Biochemist: The target is ribosome-binding factor A, with this sequence: MNWRSDKLKSMFLEELNMVISKREDLKEIAFFTITDVELIDEGKILNVYFSVYDTKEKLNEKIEILTAKLNEISNEIKGKIRKRIRTKFVPNIVFKYDNTPDRASRIEEIFKKINSKYSY

The starting minibinder is: DDFENIKLTKSELLGLVGLAYQQLSEIKKSISPEEYEELKKKLFQVKREIASVNSEDEFQELKKKFLEIFKEVKEAVKKAQ

Predicted complex (target, then binder):
């Protein structure tokens, strides 16, 4: 277990959320959440996973548009994170749509419980 | 049984906010634009608050805040039916 890697992951998640939450142009594209990050290529690349929420008819279009926009501005996001933290190395950022079925299943199970309890 | 007793990660609670937003999106054309935008703003705001939370006590308060917004979404869904 590498505690420094876990702390870096948590720090990048927090900073990503802070930077992204201020972007009104992203809000106009889609409702989305960052679900996970991972450091690859010896810490040179930070993969950032996200989920998108909308009607099934709009979902694929919004995933495509949001993925393109996030990666278009990824260097700008990296620069803002660099200004907010004291580390001299911030990895290159790549945004990827998260299609992990197991995580989605637990969230849907919980949602079904609360939906039935507070529904009529 | 009780939502307050369900142990959730930050990522899982954010997912629940997303599913509530999905329900709201499905009824967008069936409710007034003003009601839609009000509920959408509430979901975006609670998403932002959850994403930046740093304490367990605040996280539990945000779970409660989400549940209240969810009840508002459910009432809007019911009226749209």

Structural biologist: All the complexes are modelled, and the binding outcomes are predictions from them, with nothing measured.

Biochemist: In the binder's helix 1, L16 rests against target I107, I110 and F111, and Y21 against target F31 and Y53. Is L16W/Y21V a favourable change for binding?

Structural biologist: No, it is predicted to be highly unfavourable, so the starting design remains our reference. The mutant cannot be placed reliably on the target. Tryptophan may crowd one hydrophobic patch while valine underfills the other, but their effects can't be separated.

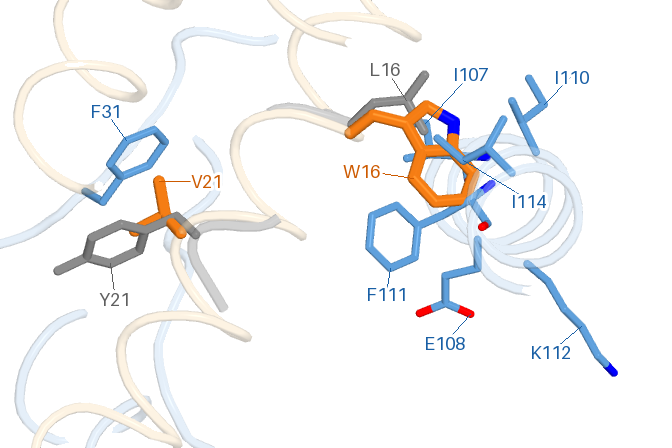
L16W/Y21V is overlaid on the earlier pose, with old side chains gray, new ones orange, and target residues, including F31, I107 and F111, blue. Here and below, any dashes link polar atoms that lie close in one sampled model; the discussion ignores those that don't recur across predictions.

Biochemist: Binder L19, in helix 1, touches target Y53, I107, E108 and F111. Binder K47, in helix 2, touches target F31 and hydrogen-bonds to the F32 backbone. Does L19Y/K47W make the binder stickier?

Structural biologist: No, less sticky in the prediction, so it is dropped. Y19 keeps the same neighbours, while W47 meets target K27 and F31 without the hydrogen bond. Losing that bond could be the cost, as could tyrosine's bulk.

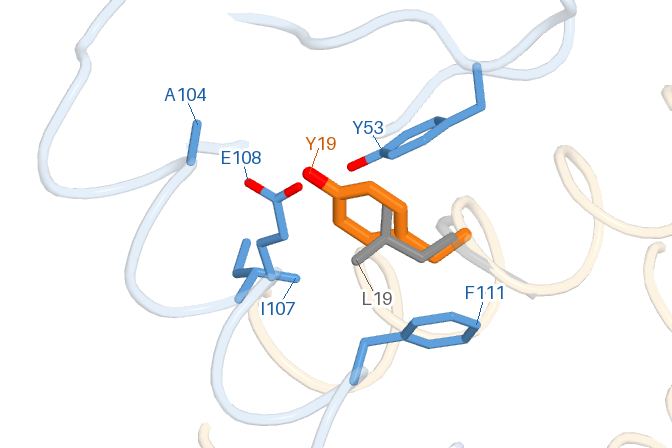
L19Y is shown with target Y53, I107, E108 and F111.

Biochemist: Binder G15, in helix 1, only grazes target Y53 and I107. How's binding affected by G15Q?

Structural biologist: Positively, the model says, and this becomes the reference. Q15 lies against target T35 and I107, and binder S11 gains a hydrogen bond to the target's I34 backbone, although some packing against target R106 and E108 goes. Glutamine probably fills vacant space, and may also steady the helix.

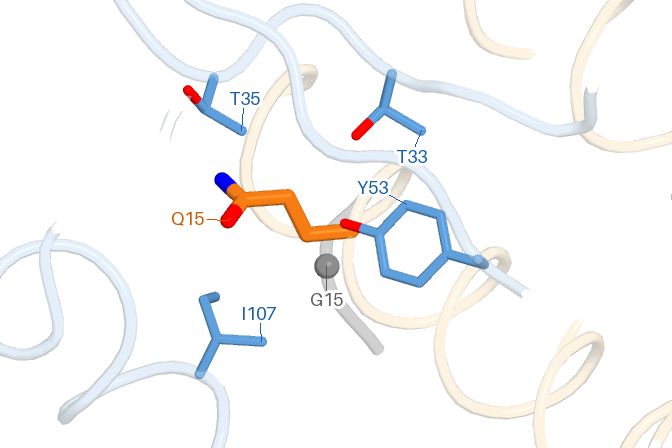
G15Q is shown with target T33, T35, Y53 and I107.

Biochemist: Binder N54 sits in a loop with no consistent target contact. Identify the impact of N54K on binding strength.

Structural biologist: Predicted strength is essentially unaffected, and N54 stays. The lysine comes near the similarly charged target R84, but presumably has room to avoid much repulsion.

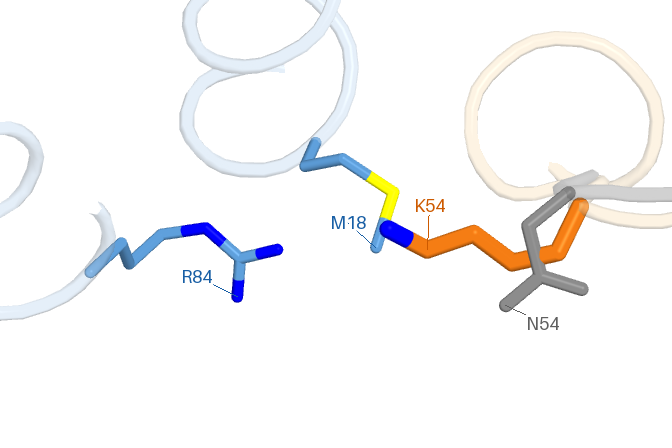
N54K is shown with target M18 and R84.

Biochemist: In the binder's helix 1, L14 covers target T33, and L16 meets target I107, I110 and F111. Could you say whether L14K/L16H is favourable?

Structural biologist: It is computed to be strongly unfavourable, and we keep the reference. No trustworthy arrangement of the complex emerges, so the new contacts are unknown. Putting polar side chains where leucines were plausibly makes this face harder to bury.

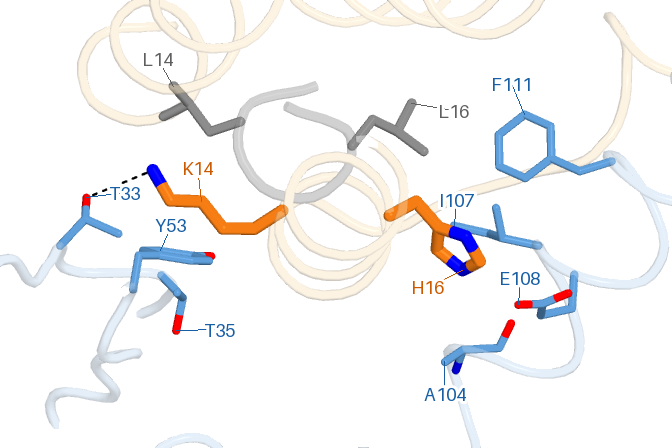
L14K/L16H is shown with target T33, Y53, I107 and F111.

Biochemist: Binder L16 has those same partners, and nearby L19 now contacts target Y53 and F111. Does L16K/L19V make the binder stickier?

Structural biologist: No, it is modelled as less sticky and set aside. K16 still reaches target I107 and F111 and forms a salt bridge with E108, but loses I110. V19 hardly reaches the target, and binder Q23 loses its hold on target F111 and N115. The salt bridge apparently can't compensate, though either mutation could be responsible.

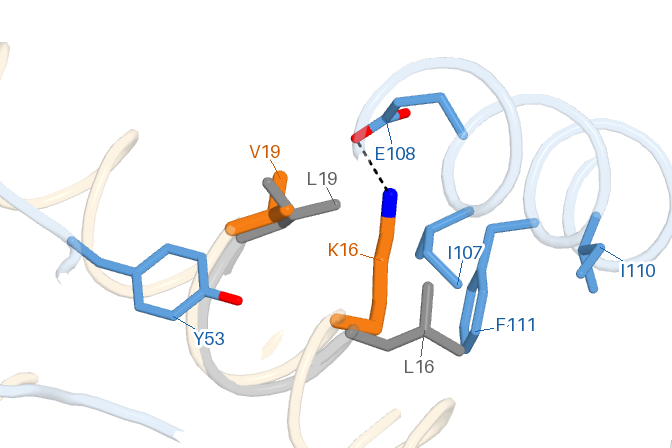
L16K/L19V is shown with target Y53, I107, E108, I110 and F111.

Biochemist: Binder F70, in helix 3, nestles among target F111, I114, N115 and Y118. How's binding affected by F70K?

Structural biologist: It isn't, really, in the prediction, so F70 stays. K70 keeps contact with target F111 and hydrogen-bonds to N115, while binder A20 also meets F111. These adjustments may offset the missing ring.

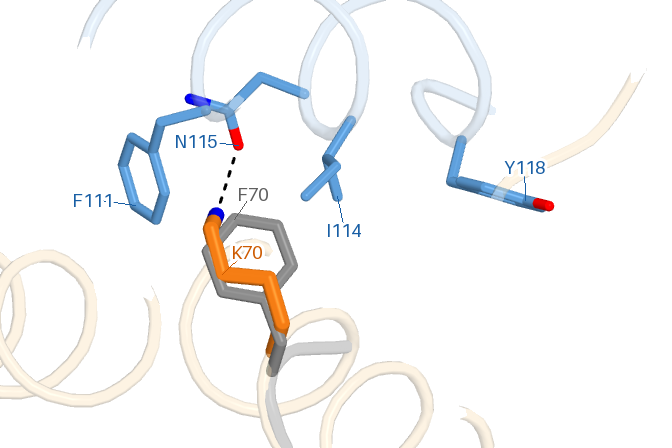
F70K is shown with target F111, I114, N115 and Y118.

Biochemist: Binder L43, in helix 2, brushes target F31, and binder L67, in helix 3, leans on target Y118. What is the impact of L43I/L67V on binding strength?

Structural biologist: Predicted strength decreases, so neither mutation is kept. I43 sits against F31 and V67 still touches Y118, but binder V17 loses target F31 and binder Q23 loses its hydrogen bond to target N115. Beta-branched residues suit helices less well than leucine, so either might shift the packing.

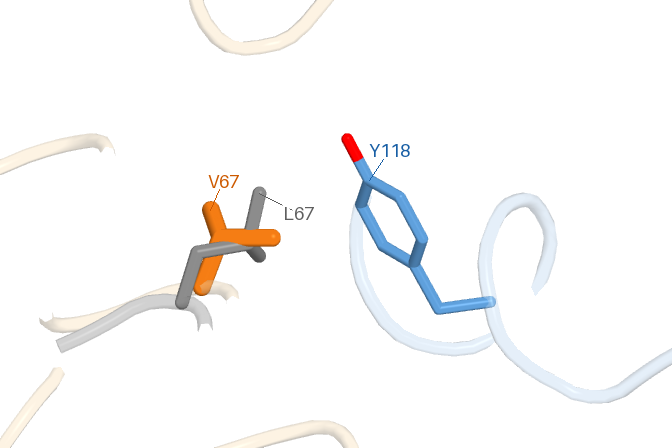
L67V is shown with target Y118.

Biochemist: Binder F44, in helix 2, lies against target K27 and F31. Is F44I a favourable change?

Structural biologist: No, unfavourable in the model, and F44 stays. Isoleucine retains F31 but loses K27. The broad ring probably spans both the target's phenylalanine and the lysine's hydrocarbon stem, which a shorter side chain can't manage.

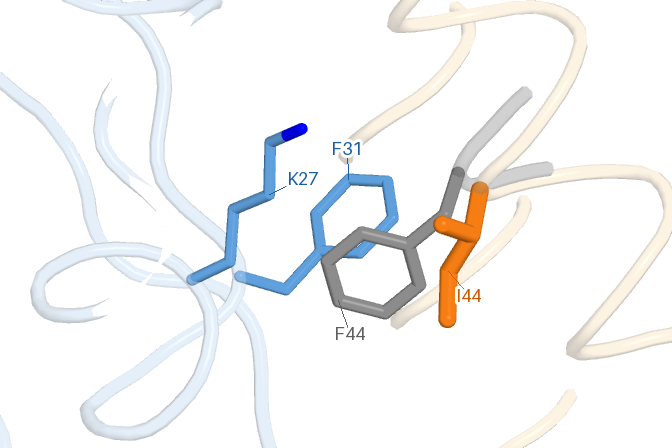
F44I is shown with target K27 and F31.

Biochemist: Binder F70 contacts target F111, I114, N115 and Y118. Does F70L make the binder stickier?

Structural biologist: No, it is expected to be about equally sticky, and the reference stands. L70 holds F111 and I114. Binder Q23 and K74 lose hydrogen bonds to target N115, while binder L19 and A20 gain contact with target E108 and F111, respectively. As with lysine, the ring seems dispensable.

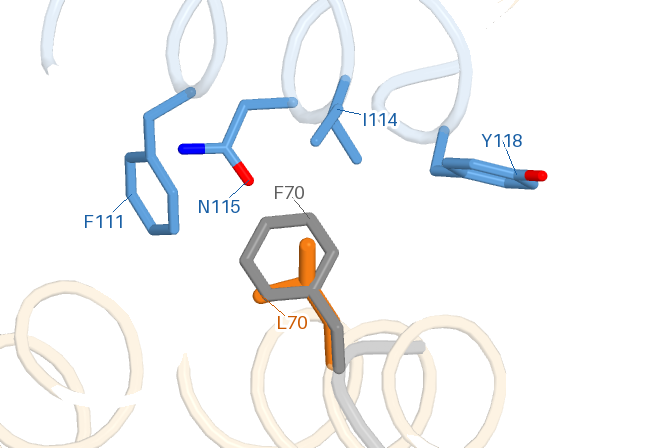
F70L is shown with target F111, I114, N115 and Y118.

Biochemist: Binder S25, in helix 1, skims target D54 and T55, and binder V53, in a loop, scarcely reaches target E14. How's binding affected by S25R/V53K?

Structural biologist: Hardly at all, by prediction, so neither is adopted. R25 forms a salt bridge with target D54 but also approaches target K58 and K62, so attraction and repulsion may cancel. K53 remains at the fringe of E14.

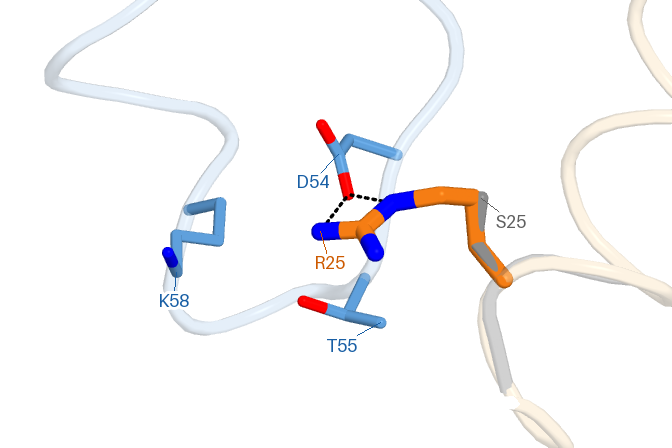
S25R is shown with target D54, T55 and K58.

Biochemist: In the binder's helix 2, R48 makes glancing contact with target S21 and E24, and S52 touches target M18. Identify the impact of R48D/S52N on binding strength.

Structural biologist: Computed strength increases, and this mutant, which also carries G15Q, becomes the reference. D48 forms a salt bridge with target K27, and N52 hydrogen-bonds to target S21. Both look like good matches for this polar surface, but neither can be credited alone.

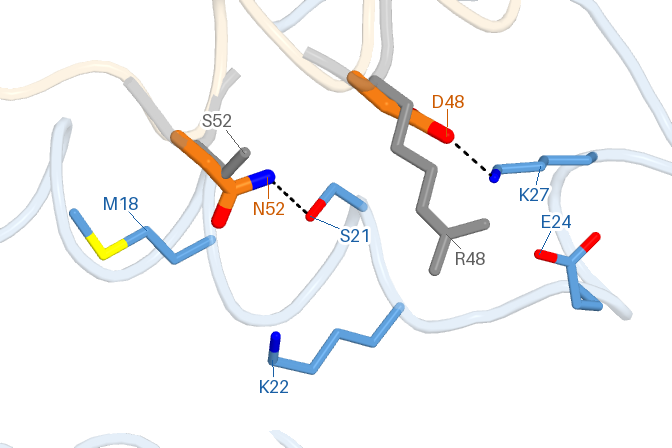
R48D/S52N is shown with target M18, S21, E24 and K27.

Biochemist: Binder L14 rests on target T33, while the binder's loop residue N54 has no regular partner. Is L14K/N54K favourable?

Structural biologist: No, the prediction is unfavourable, and the reference holds. K14 hydrogen-bonds to target N17, and K54 finds no lasting contact. Binder K10 loses its salt bridge to target E14, and binder S11 its bond to the target's I34 backbone. Since N54K alone looks neutral, suspicion falls on L14K.

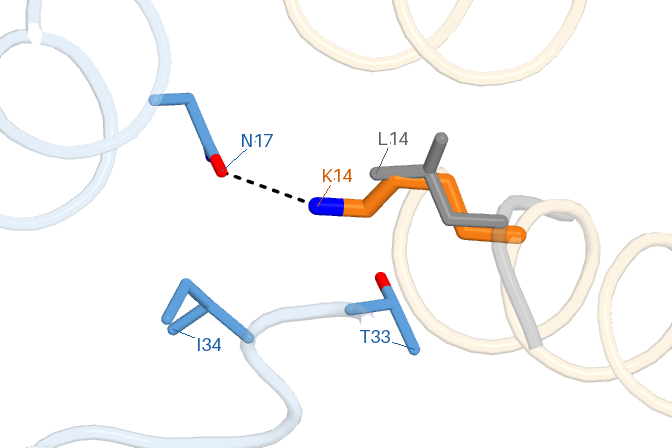
L14K is shown with target N17, T33 and I34.

Biochemist: Binder Q22, in helix 1, lightly contacts target Y53 and D54, and binder A51, in helix 2, abuts target N17. Does Q22N/A51V make the binder stickier?

Structural biologist: No, far less sticky in the model, so it is discarded. N22 meets Y53 and hydrogen-bonds to the D54 backbone, and V51 still touches N17. However, binder S11, L19 and N52 lose their respective contacts with target I34, Y53 and S21. Valine might wedge the surfaces apart, or asparagine might pull helix 1 out of position.

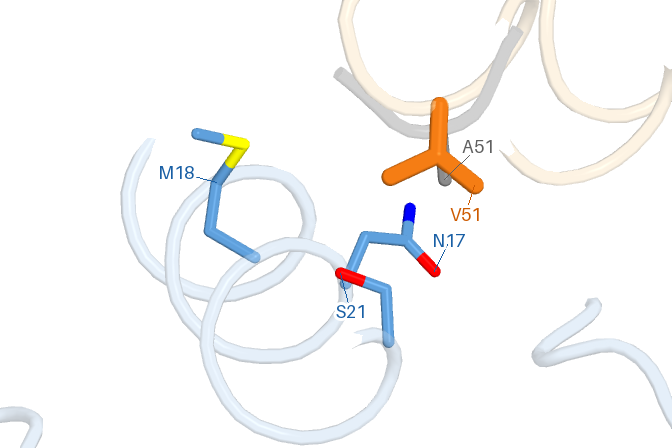
A51V is shown with target N17, M18 and S21.

Biochemist: With binder L14 lying over target T33, how's binding affected by L14K alone?

Structural biologist: Negatively, according to the prediction, so leucine stays. K14 keeps T33 and hydrogen-bonds to target N17, yet binder K10, S11 and N52 lose their polar links to target E14, I34 and S21. This mutation is enough to do harm, perhaps because accommodating its charge disturbs the surrounding interface.

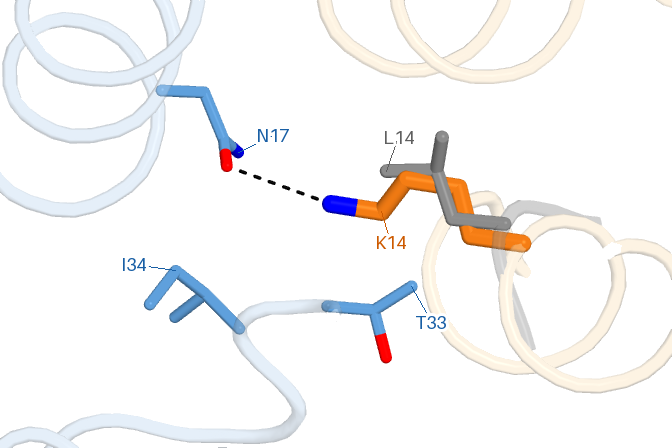
L14K is shown beside target N17, T33 and I34.

Biochemist: Binder E26, in helix 1, touches target T55, and binder K78, in helix 3, touches target Y120. What does E26T/K78W do to binding strength?

Structural biologist: Modelled strength is about the same, and we keep the reference. T26 largely withdraws from T55, and W78 stays against Y120. That tyrosine ends the target chain, where a bigger side chain may find little more to grip.

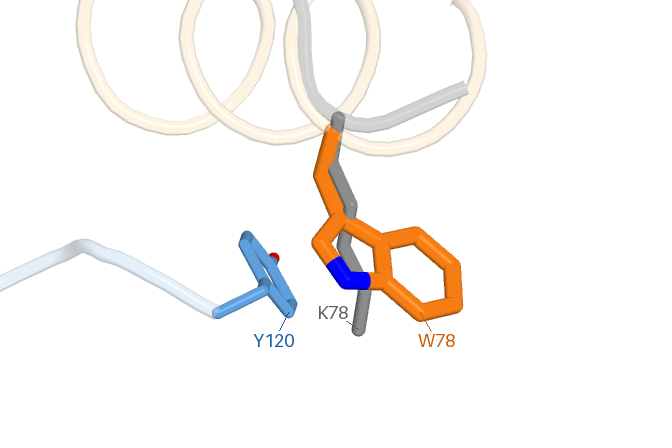
K78W is shown with target Y120.

Biochemist: Binder S25 just reaches target D54 and T55, and binder F70 sits among target F111, I114, N115 and Y118. Is S25A/F70L a favourable change?

Structural biologist: It is predicted to be neutral, neither favourable nor harmful, and isn't kept. A25 remains marginal, and L70 again holds F111 and I114. Binder L19 gains target I107 and E108, possibly balancing the hydrogen bond lost between binder Q23 and target N115.

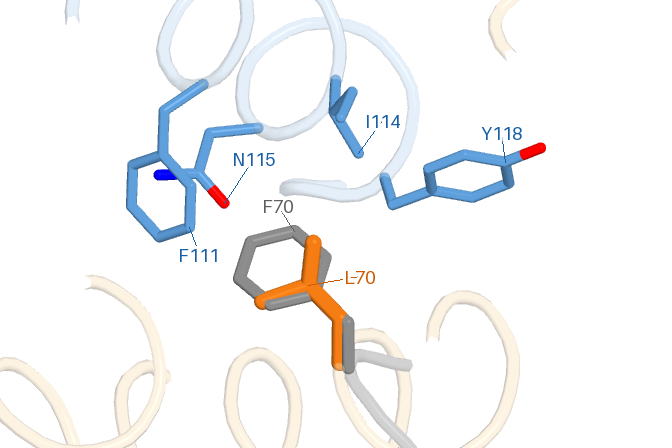
F70L is shown beside target F111, I114, N115 and Y118.

Biochemist: Binder E12, in helix 1, forms a salt bridge with target R106 and touches I107. Binder F66, in helix 3, grazes target I114. Does E12R/F66Y make the binder stickier?

Structural biologist: No, about equally sticky by prediction, so the reference is unchanged. R12 keeps I107 but puts positive charge near R106, and Y66 stays peripheral. Binder F3, I6 and K7 lose contacts with target I110 or R106, while binder L16 gains target I114. The contacts don't explain why the charge reversal is tolerated.

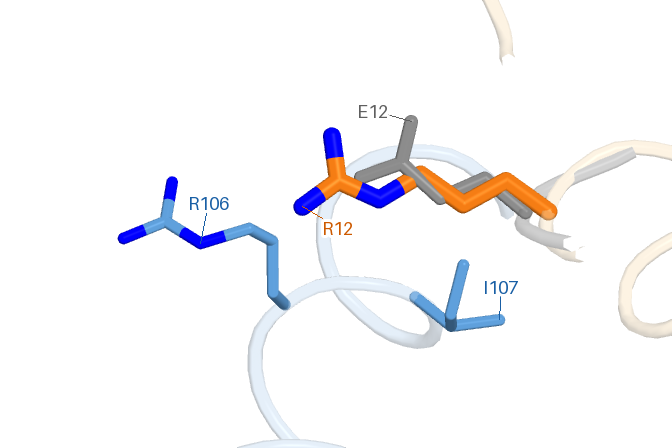
E12R is shown with target R106 and I107.

Biochemist: Which design is best overall?

Structural biologist: G15Q/R48D/S52N, which is predicted to bind far better than the start and has a confidently modelled interface. Its sequence is: DDFENIKLTKSELLQLVGLAYQQLSEIKKSISPEEYEELKKKLFQVKDEIANVNSEDEFQELKKKFLEIFKEVKEAVKKAQ

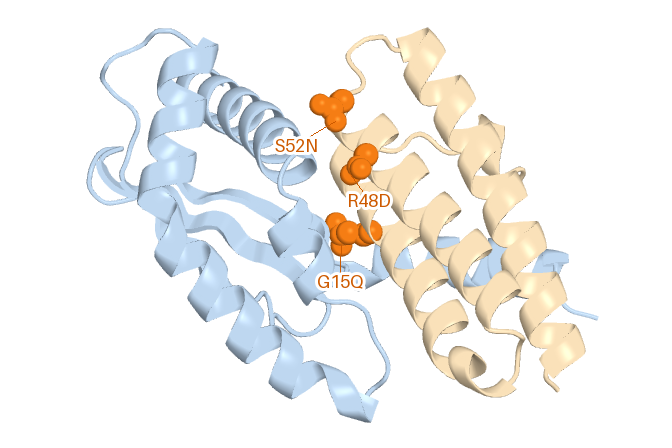
The whole complex shows the target in pale blue and the binder in pale orange, with the G15Q/R48D/S52N side chains as orange spheres.

Biochemist: What does this target want from a binder?

Structural biologist: The predictions favour a hydrophobic face on helix 1, with binder L14 on target T33, and binder L16, L19 and Y21 across target F31, Y53, I107, I110 and F111. On helix 2, they prefer aromatic F44 to isoleucine against target K27 and F31. They also favour well-placed polar residues on the binder: glutamine at 15 reaching target T35 and I107, and aspartate at 48 together with asparagine at 52, facing target K27 and S21. The evidence is cleanest at binder positions 14, 15 and 44, where single mutations shift the outcome.

They argue against lysine at binder position 14 and, from paired mutations only, against replacing L16, L19, Y21 or K47, or introducing L43I/L67V or Q22N/A51V. Binder positions 12, 25, 26, 53, 54, 66, 70 and 78 tolerate the substitutions tried, without predicted gain. A new hydrogen bond or salt bridge is not enough by itself, and seems most useful when the established contacts survive around it.